A minibinder against a bacterial thiol peroxidase

Tyr144 of the target, a thiol peroxidase from the Terrabacteria group, sat in a strand whose backbone was open to pairing, with a helix on one side and a loop on the other. The structures here were predicted and every verdict on binding was calculated from their interfaces, so nothing was measured.

Target sequence: MVMITVNGQPMRLVGRKVSVGDRAGDVRVTGLDLSPVLPLDQSQGKIRLLITVPSLDIAPCSLVVREFSDRLHQFGNSVAAYLISADLPFAQQRWKQAIGVDNITLLSDYRDMDFARDWGVLVQDLGLSAQAAFVVDATGIVIYREIVTEWLAEPDYDGAIAALQTAL

Starting binder, 65 residues: RTVDVYVRNIKEARKFADALKNLGVLTAQEVEDALAKYRAISPDGLEPMVMRLKDGKLVPIRPKN

A model of the two together, with the target as the first chain:
């Protein structure tokens, strides 16, 4: 049983447990243009960073995505980075226009939360994703996994960046 | 906080350890200590490992089969 805390209150994560060394599953999510996207298929041959947050409408989550975006510039086009959240694509588009992040592809899990479930980050009582970061190498292996214990605390940016550097 | 990174061989382990050194998380000596432990488990450096960083120590662990 995997738990996080929400303002100190324990809450359950549900879904498939993903461990480092596992082959990553691909999950259909929705792009800003409402088209279906399989992120790992779209990014074949690249190292991937997959970031989940509860919602871009929450200021700490918005900060997390901006902090990753700043650190990702060093990789140019070598890393495919995705943000997956329950936000409707319309809300993600407004966030993108307001904030200006362009090196992280925004994907919506809104239809069924299957990404959150298949990656074990679905907060059962909220119906939202926990904050998490995963790195999947070019061959499709999960090499890094962090699920943030207190739901709006910051992830370990240095750990994730070091993992990306390992896979280059 | 614990960080686990899966690596296929000692070259990838060195990349991870060097990345941590460049970020100021490890000293150069701590990098070499971790790689020496890798070779103690995998003398040719070819077996995959999980590199676990916990409490400032980087330790290779055999992944589950």
């Amino acid at each position: 049983m995997v738990m996080i805390t929400v303002n100190g209150q324990p809450m359950r994560l549900v879904g498939r447990k993903v461990s480092v060394g596992d082959r990553a599953g691909d999950v259909r999510v929705t792009g800003l243009d409402l088209s279906p996207v399989l992120p790992l298929d779209q990014s074949q041959g690249k190292i991937r960073l997959l970031i989940t947050v509860p919602s871009l409408d929450i200021a700490p989550c918005s900060l997390v995505v901006r902090e990753f975006s700043d650190r990702l510039h060093q990789f140019g086009n070598s890393v495919a980075a995705y943000l997956i959240s329950a936000d409707l694509p319309f809300a993600q588009q407004r966030w993108k226009q307001a904030i200006g992040v362009d090196n992280i592809t925004l994907l919506s899990d809104y239809r069924d939360m299957d990404f959150a479930r298949d990656w074990g980050v679905l907060v059962q009582d909220l119906g939202l994703s926990a904050q998490a970061a995963f790195v999947v190498d070019a061959t499709g292996i999960v090499i890094y996994r962090e699920i943030v214990t207190e739901w709006l605390a910051e992830p370990d940016y240095d750990g994730a960046i070091a993992a990306l550097q390992t896979a280059l | 906080r614990t960080v686990d990174v899966y690596v296929r061989n000692i070259k990838e382990a060195r990349k991870f350890a060097d990345a941590l050194k460049n970020l100021g998380v490890l000293t150069a000596q701590e990098v070499e200590d971790a790689l020496a432990k890798y070779r103690a488990i995998s003398p040719d450096g070819l077996e995959p490992m999980v590199m676990r960083l916990k409490d400032g120590k980087l330790v290779p662990i055999r992944p589950k089969n």

The binder laid its first strand along that target strand, with its Val3 against Tyr144. Its first helix covered the target helix from Asp158 to Thr166. Each mutant was built on, and compared with, the working design, meaning the best one so far.

The first mutant had lysine in place of binder Arg1 and threonine in place of Tyr6. The arginine had formed a salt bridge with target Glu146 and leaned on Asp156, while the tyrosine had covered Val20, Gly21, Ile141 and Ile143. Predicted affinity fell sharply. Thr6 kept the backbone hydrogen bond to Ile143 but no longer reached Gly21 or Ile141, and Lys1 traded the salt bridge for a bond to the backbone of target Glu154. Either loss could have mattered.

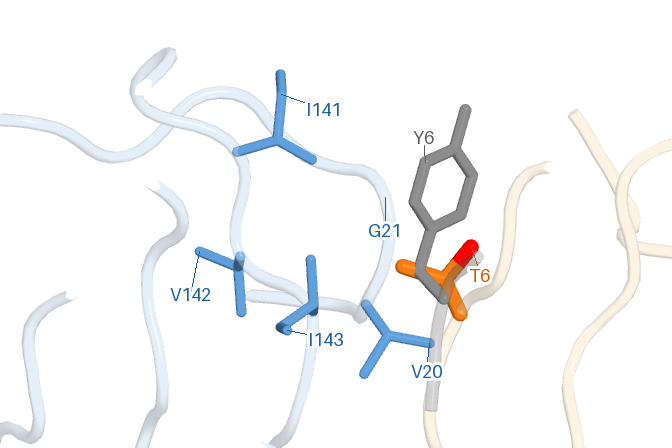
Threonine in place of Tyr6 near target Val20, Gly21, Ile141 and Ile143, with the old side chain gray, the new one orange and target residues blue. Here and below, any dashes link polar atoms that lie close in one sampled model; the text follows the consensus of the predictions, so the two can differ.

Next came serine in place of Asp4, glutamate in place of Arg8 and arginine in place of Lys15. Asp4 had only grazed the target, but Arg8 had bonded to target Asp137 and Thr139, and Lys15 had contacted Thr166 and the Leu168 backbone. The modelled interface deteriorated badly, leaving no reliable pose. A carboxylate facing Asp137 was a plausible cause, though it was not tested alone.

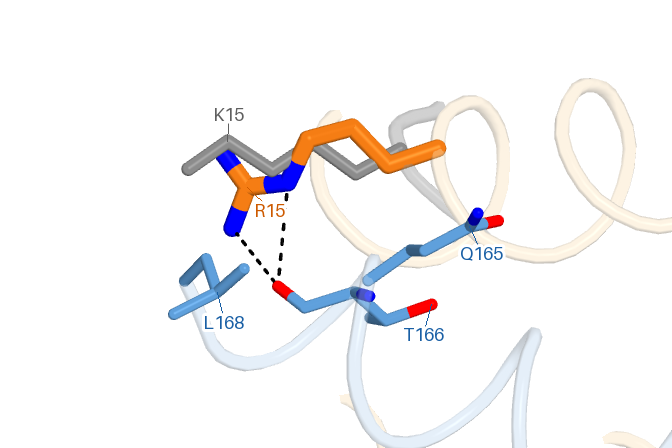
Arginine in place of Lys15, near target Gln165, Thr166 and Leu168.

The third mutant put glutamine in place of Val5, histidine in place of Val7 and leucine in place of Ala19. All three had faced the target helix: Val5 against Ala163, Val7 just reaching Thr166, and Ala19 against Ala162 and Gln165. Predicted binding was far weaker, and the binder could not be placed with confidence. Larger side chains may have crowded this closely fitted surface.

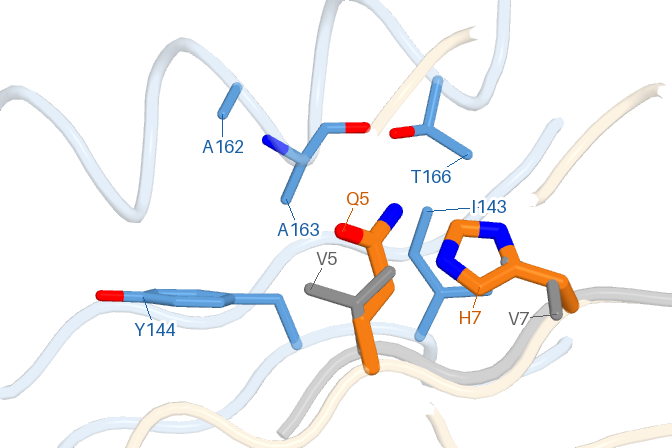
Glutamine in place of Val5 and histidine in place of Val7, overlaid on the earlier pose near target Tyr144, Ala163 and Thr166.

Tyrosine in place of Phe16 was then tried alone. The phenylalanine, on the binder's first helix, had rested on target Ala162 and Thr166. Predicted affinity was essentially unchanged, and the swap was not kept. Tyr16 held both contacts and added Ala163 and a backbone hydrogen bond to Thr166, with mixed gains and losses along the binder strand. The site apparently had room for a hydroxyl without rewarding it.

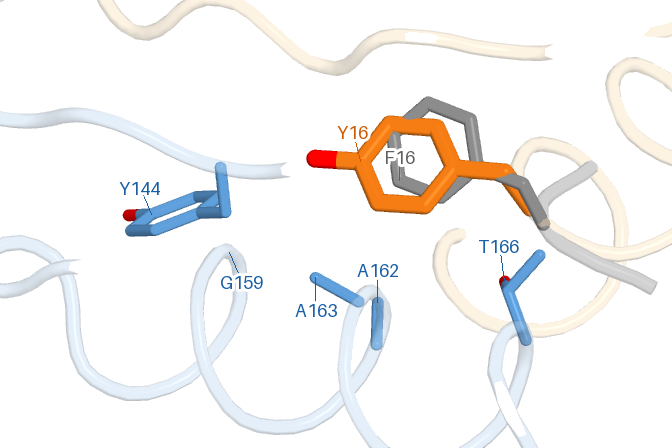
Tyrosine in place of Phe16, beside target Gly159, Ala162, Ala163 and Thr166.

The following mutant carried histidine in place of Val5, serine in place of Tyr6 and asparagine in place of Leu23. On the target, these had touched Ala163, the patch around Val20 and Ile143, and Asp158, respectively. Predicted affinity dropped steeply, with no trustworthy pose to inspect. Making three packing residues more polar at once probably removed too much hydrophobic contact.

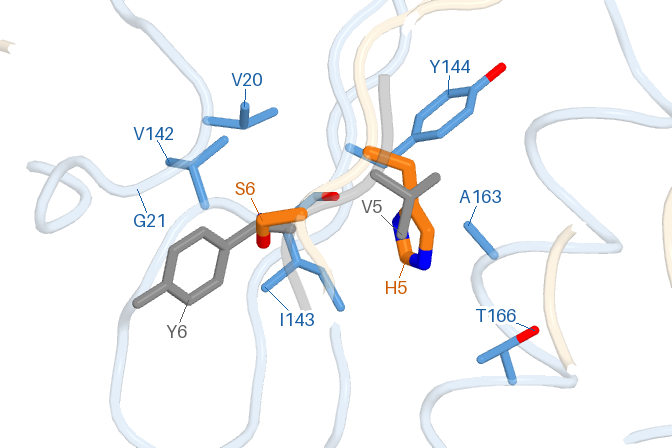
Serine in place of Tyr6 and histidine in place of Val5, near target Val20, Ile143, Tyr144 and Ala163.

Lysine in place of Asp4 was paired with methionine in place of Arg8. The aspartate had lain loosely near target Arg145, and the arginine had been bonded to Asp137 and Thr139. Predicted binding became much weaker, and the pose was uncertain. Methionine could not replace the salt bridge, and lysine may have been repelled by Arg145.

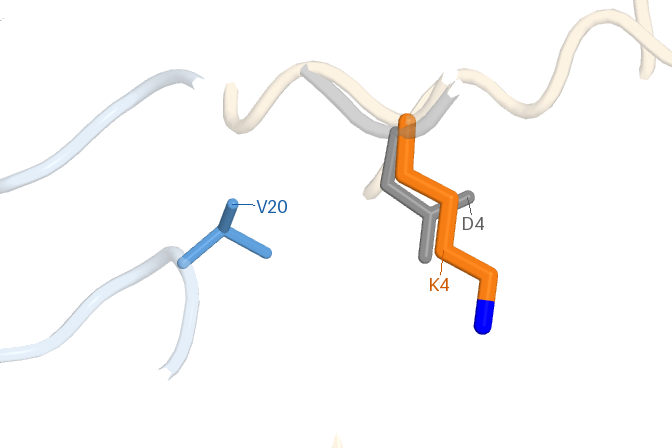
Lysine in place of Asp4, with target Val20.

Another pair set tyrosine in place of Arg1, the partner of target Glu146 and Asp156, and phenylalanine in place of Leu23, which had touched Asp158. The modelled interface deteriorated. Phe23 spread onto target Ile161 and Ala162, but Tyr1 left the acidic residues and merely brushed Thr149. The lost charge pairing seemed the likelier cost.

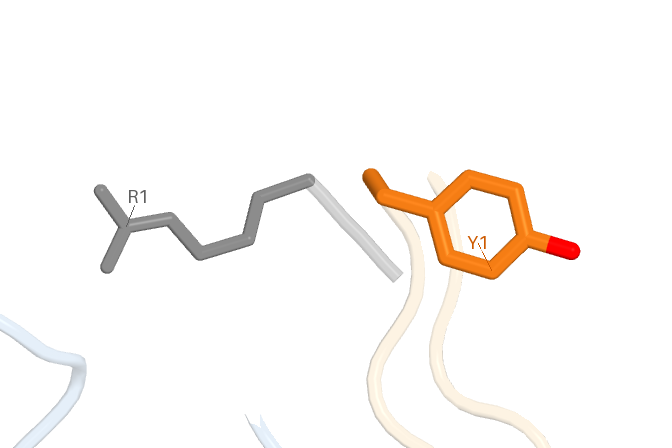
Tyrosine in place of Arg1, with the old binder overlaid on the new pose and no target residue near enough to draw.

The eighth mutant had leucine in place of Glu12 and asparagine in place of Phe16. Glu12 had scarcely reached target Thr166, whereas Phe16 had lain against both it and Ala162. There was a large fall in predicted affinity. The binder shifted, and neither new residue held a steady contact. Since tyrosine had been tolerated at position 16, an aromatic ring there probably helped seat the helix.

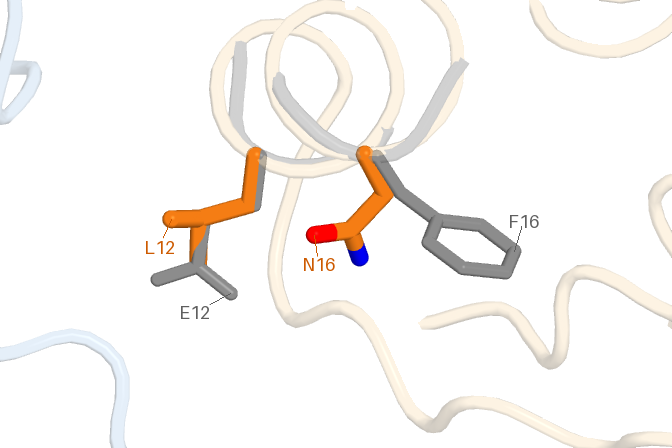
Asparagine in place of Phe16 and leucine in place of Glu12, with the old binder overlaid on the new pose and no target residue in range.

Glutamate in place of Thr2 changed a strand residue that had made no lasting target contact. Predicted binding was stronger, and this became the working design. Glu2 itself only skimmed target Arg145 and Glu146. Nearby, however, binder Val3 gained Glu146, and Asp4 gained Val20 and a backbone hydrogen bond with Arg145, while a few contacts farther along were lost. Better strand pairing may have helped, but the same gains had appeared with Tyr16 to no benefit, so the contacts did not fully explain it.

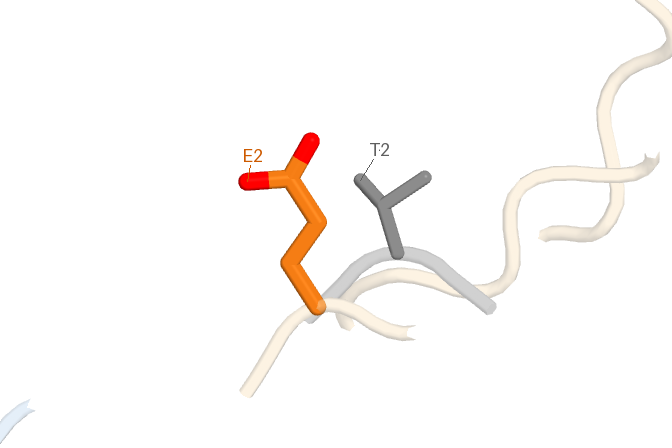
Glutamate in place of Thr2, with no target residue close enough to show.

Onto this design went methionine in place of Arg8 and tyrosine in place of Phe16. Arg8 had still paired with target Asp137, and Phe16 had covered Ala162, Ala163 and Thr166. The modelled interface deteriorated severely, and no dependable pose emerged. The tyrosine had been neutral earlier, which pointed to the loss of Arg8.

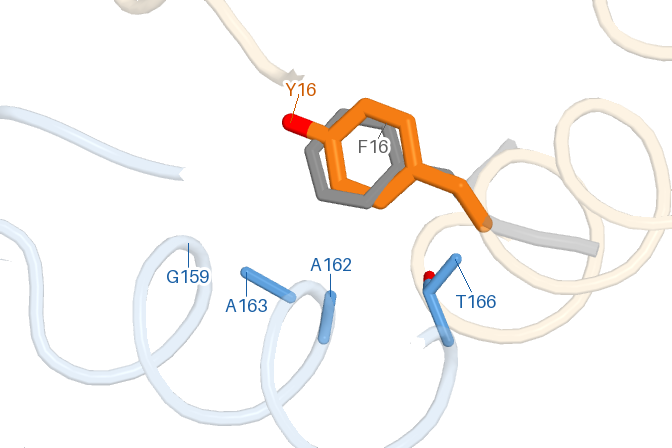
Tyrosine in place of Phe16, near target Gly159, Ala162, Ala163 and Thr166.

Methionine in place of Leu23 came next, at a position that by then touched target Asp158, Ile161 and Ala162. Predicted affinity held level, so leucine stayed. Methionine met the same three residues, suggesting that either hydrophobic chain could serve.

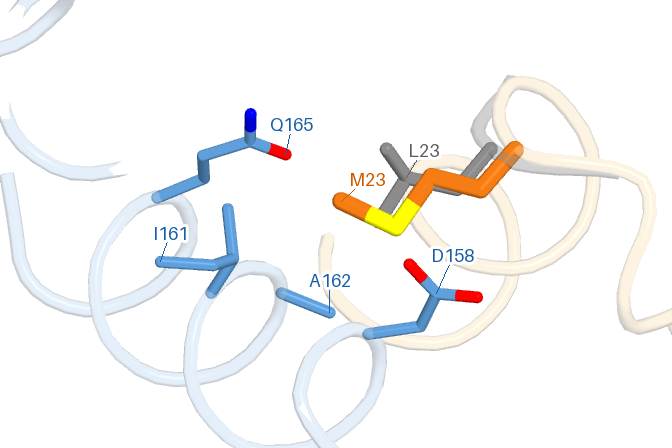
Methionine in place of Leu23, against target Asp158, Ile161 and Ala162.

The binder strand then received histidine in place of Glu2, lysine in place of Val3 and tyrosine in place of Val5. Glu2 had been peripheral, both valines had touched target Tyr144, and Val3 had also met Glu146. Predicted binding was about the same, and none was retained. Lys3 added a salt bridge to target Asp156, and Tyr5 extended to Ile143, Ala163 and Thr166, while binder Phe16 lost its backbone bond to Thr166. More contacts did not amount to a better design.

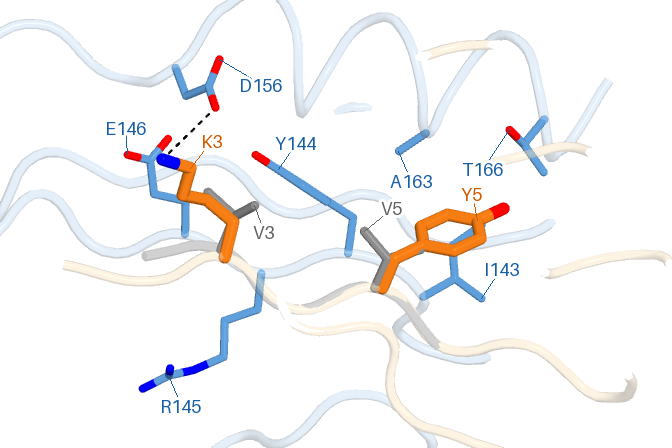
Tyrosine in place of Val5 and lysine in place of Val3, near target Tyr144, Glu146, Asp156 and Ala163.

The next mutant combined arginine in place of Val3, glutamine in place of Ala19 and glutamate in place of Asn65. Val3 had contacted target Tyr144 and Glu146, Ala19 had met Ala162 and Gln165, and Asn65 had grazed Asp22. Predicted affinity fell. Arg3 added a salt bridge to Asp156, Gln19 kept the same neighbours, and Glu65 had no stable contact. Crowding at position 19 or repulsion from Asp22 was possible, but the contacts gave no clear cause.

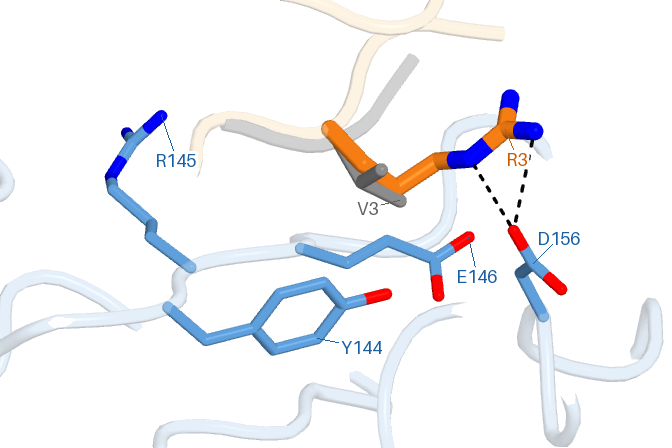
Arginine in place of Val3, beside target Tyr144, Glu146 and Asp156.

Lysine in place of Ala36 altered the binder's second helix, where the alanine had no steady hold on the target. The modelled interface was no better or worse, and the swap was dropped. The lysine made no steady contact either, which likely explained the indifference.

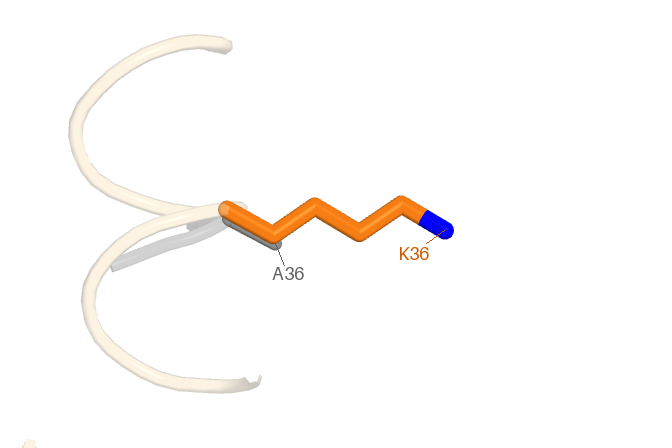
Lysine in place of Ala36, with no target residue nearby to draw.

Phenylalanine in place of Tyr6 arrived with tyrosine in place of Phe16 and isoleucine in place of Ala34. Tyr6 had been touching target Val20, Gly21 and Ile143, Phe16 had lain on the target helix, and Ala34 had been out of contact. The modelled interface improved, and all three swaps joined the working design. Phe6 recovered the contact with Ile141, Tyr16 hydrogen bonded to the backbone of target Gly159, and Ile34 stayed clear. A plain phenyl ring may have suited the hydrophobic patch better, although the credit could not be divided.

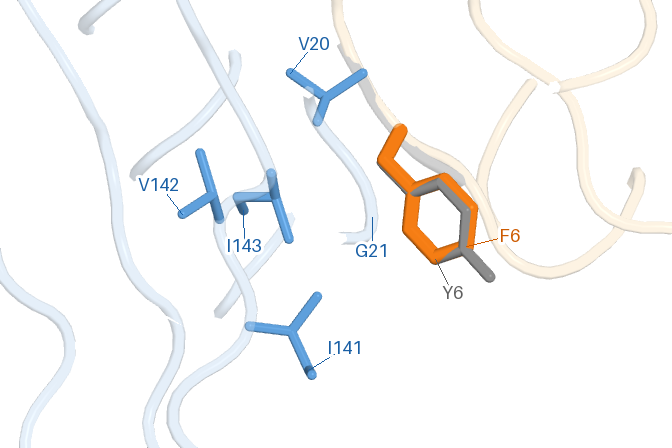
Phenylalanine in place of Tyr6, over target Val20, Gly21, Ile141 and Ile143.

Glutamate in place of Ala40 and serine in place of Pro60 changed the binder's second helix and third strand, at positions without steady target contacts. Predicted affinity rose, and both were carried forward. Neither new residue engaged the target, yet binder Asp4 gained a salt bridge with Arg145, Arg8 regained its bond to Thr139, and Arg1 settled against Pro155. Any effect was presumably indirect, perhaps a small adjustment of the binder's fold.

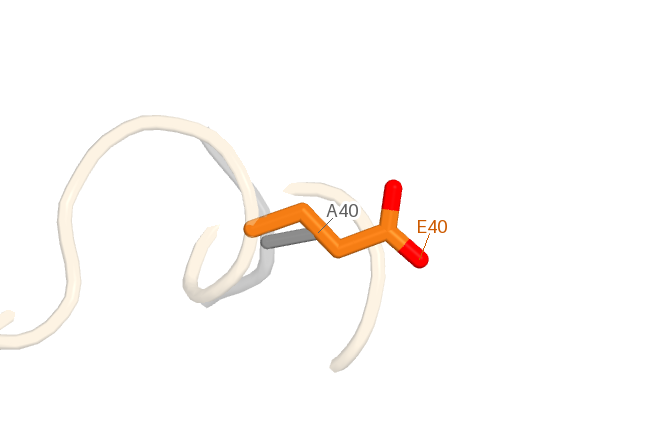
Glutamate in place of Ala40, with no target residue within drawing distance.

Lysine in place of Glu2 was then tested with proline in place of Ala28. Glu2 had just reached target Glu146, and Ala28 had no regular partner. Predicted binding hardly moved, and the working design stood. Lys2 only brushed Arg145 and Glu146, and Pro28 remained off the interface. Tolerance of this charge reversal argued against a simple electrostatic reason for the earlier gain at position 2.

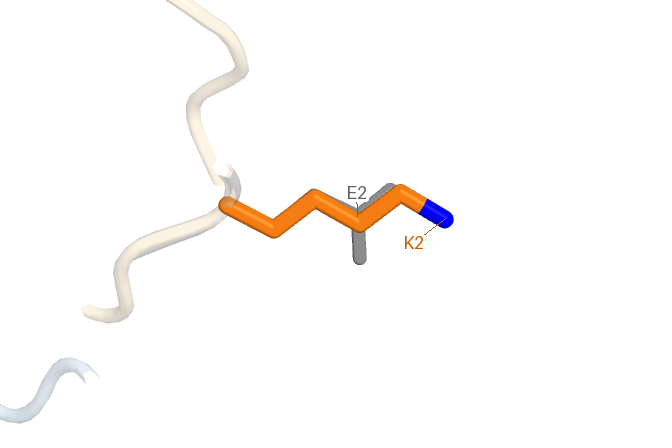
Lysine in place of Glu2, with no target residue close enough to appear.

Another mutant had tryptophan in place of Phe6, isoleucine in place of Leu20 and alanine in place of Gly56. Phe6 had covered the target patch from Val20 to Ile143, Leu20 had touched Ala162, and Gly56 had skimmed Asp156. Predicted binding was far weaker, with no convincing pose. The indole may have been too bulky, though a branched residue in the helix or the loss of a loop glycine could also have strained the binder.

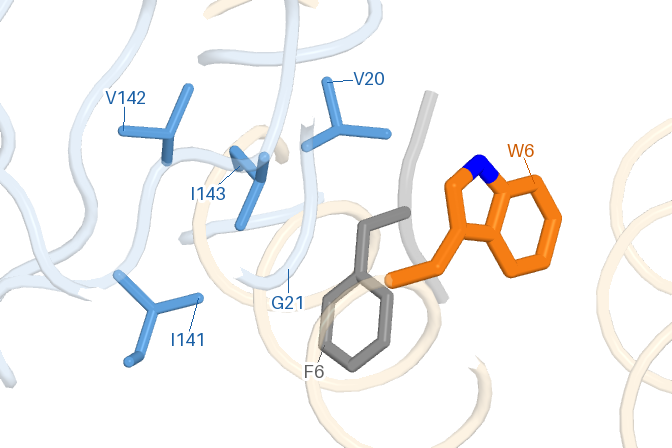
Tryptophan in place of Phe6, overlaid on the earlier pose near target Val20, Gly21, Ile141 and Ile143.

Glutamate in place of Asp4 came with histidine in place of Arg8 and tyrosine in place of Lys64. The old residues had formed salt bridges with target Arg145, Asp137 and Asp22, respectively. Predicted affinity stayed about where it was, and the swaps were not adopted. Glu4 preserved its bridge, His8 barely reached Asp137, and Tyr64 hydrogen bonded to Asp22 and the Gly21 backbone. The Arg8 bridge thus appeared dispensable in this setting.

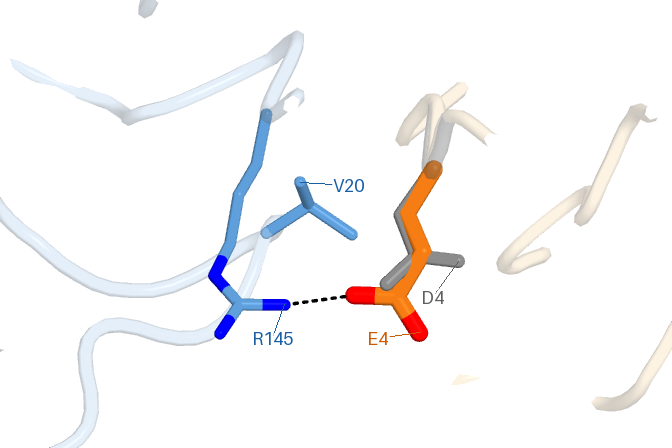
Glutamate in place of Asp4, with target Val20 and Arg145.

The best design overall was the sixteenth mutant, carrying Glu2, Phe6, Tyr16, Ile34, Glu40 and Ser60. Its interface was confidently modelled, and its predicted binding was far stronger than that of the starting binder.

Final sequence: REVDVFVRNIKEARKYADALKNLGVLTAQEVEDILAKYREISPDGLEPMVMRLKDGKLVSIRPKN

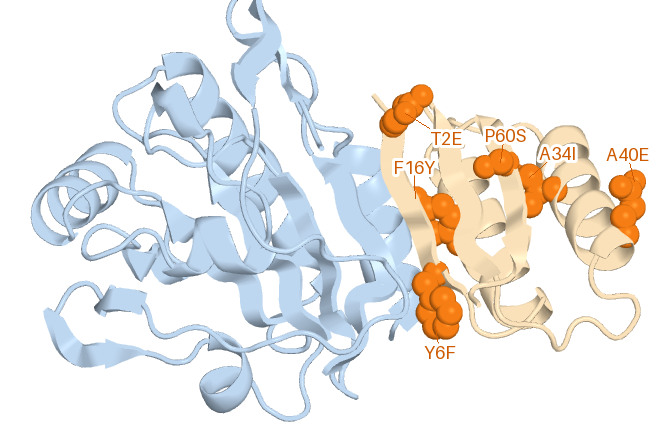
The final complex, with the target pale blue, the binder pale orange and side chains that differ from the start as orange spheres.

The predictions favored a binder strand paired through the backbone of positions 4 and 6 with target Arg145 and Ile143. Position 6 did best with phenylalanine or tyrosine over the Val20 and Ile141 patch, and valines at 3 and 5 sufficed against Tyr144. Facing the target helix, they favored an aromatic ring at 16, alanine at 19, leucine at 20, and leucine or methionine at 23. Around the rim, the best design offered arginine at 1 near target Asp156, an acid at 4 for Arg145, arginine at 8 for Asp137 and lysine at 64 for Asp22, although histidine at 8 and tyrosine at 64 were tolerated in combination.

The predictions disfavored mutants with a small polar residue or tryptophan at 6, asparagine at 16, glutamate or methionine at 8, larger residues at 19, or a replacement for Arg1. Each of those swaps came with others, so these cautions remained inferences.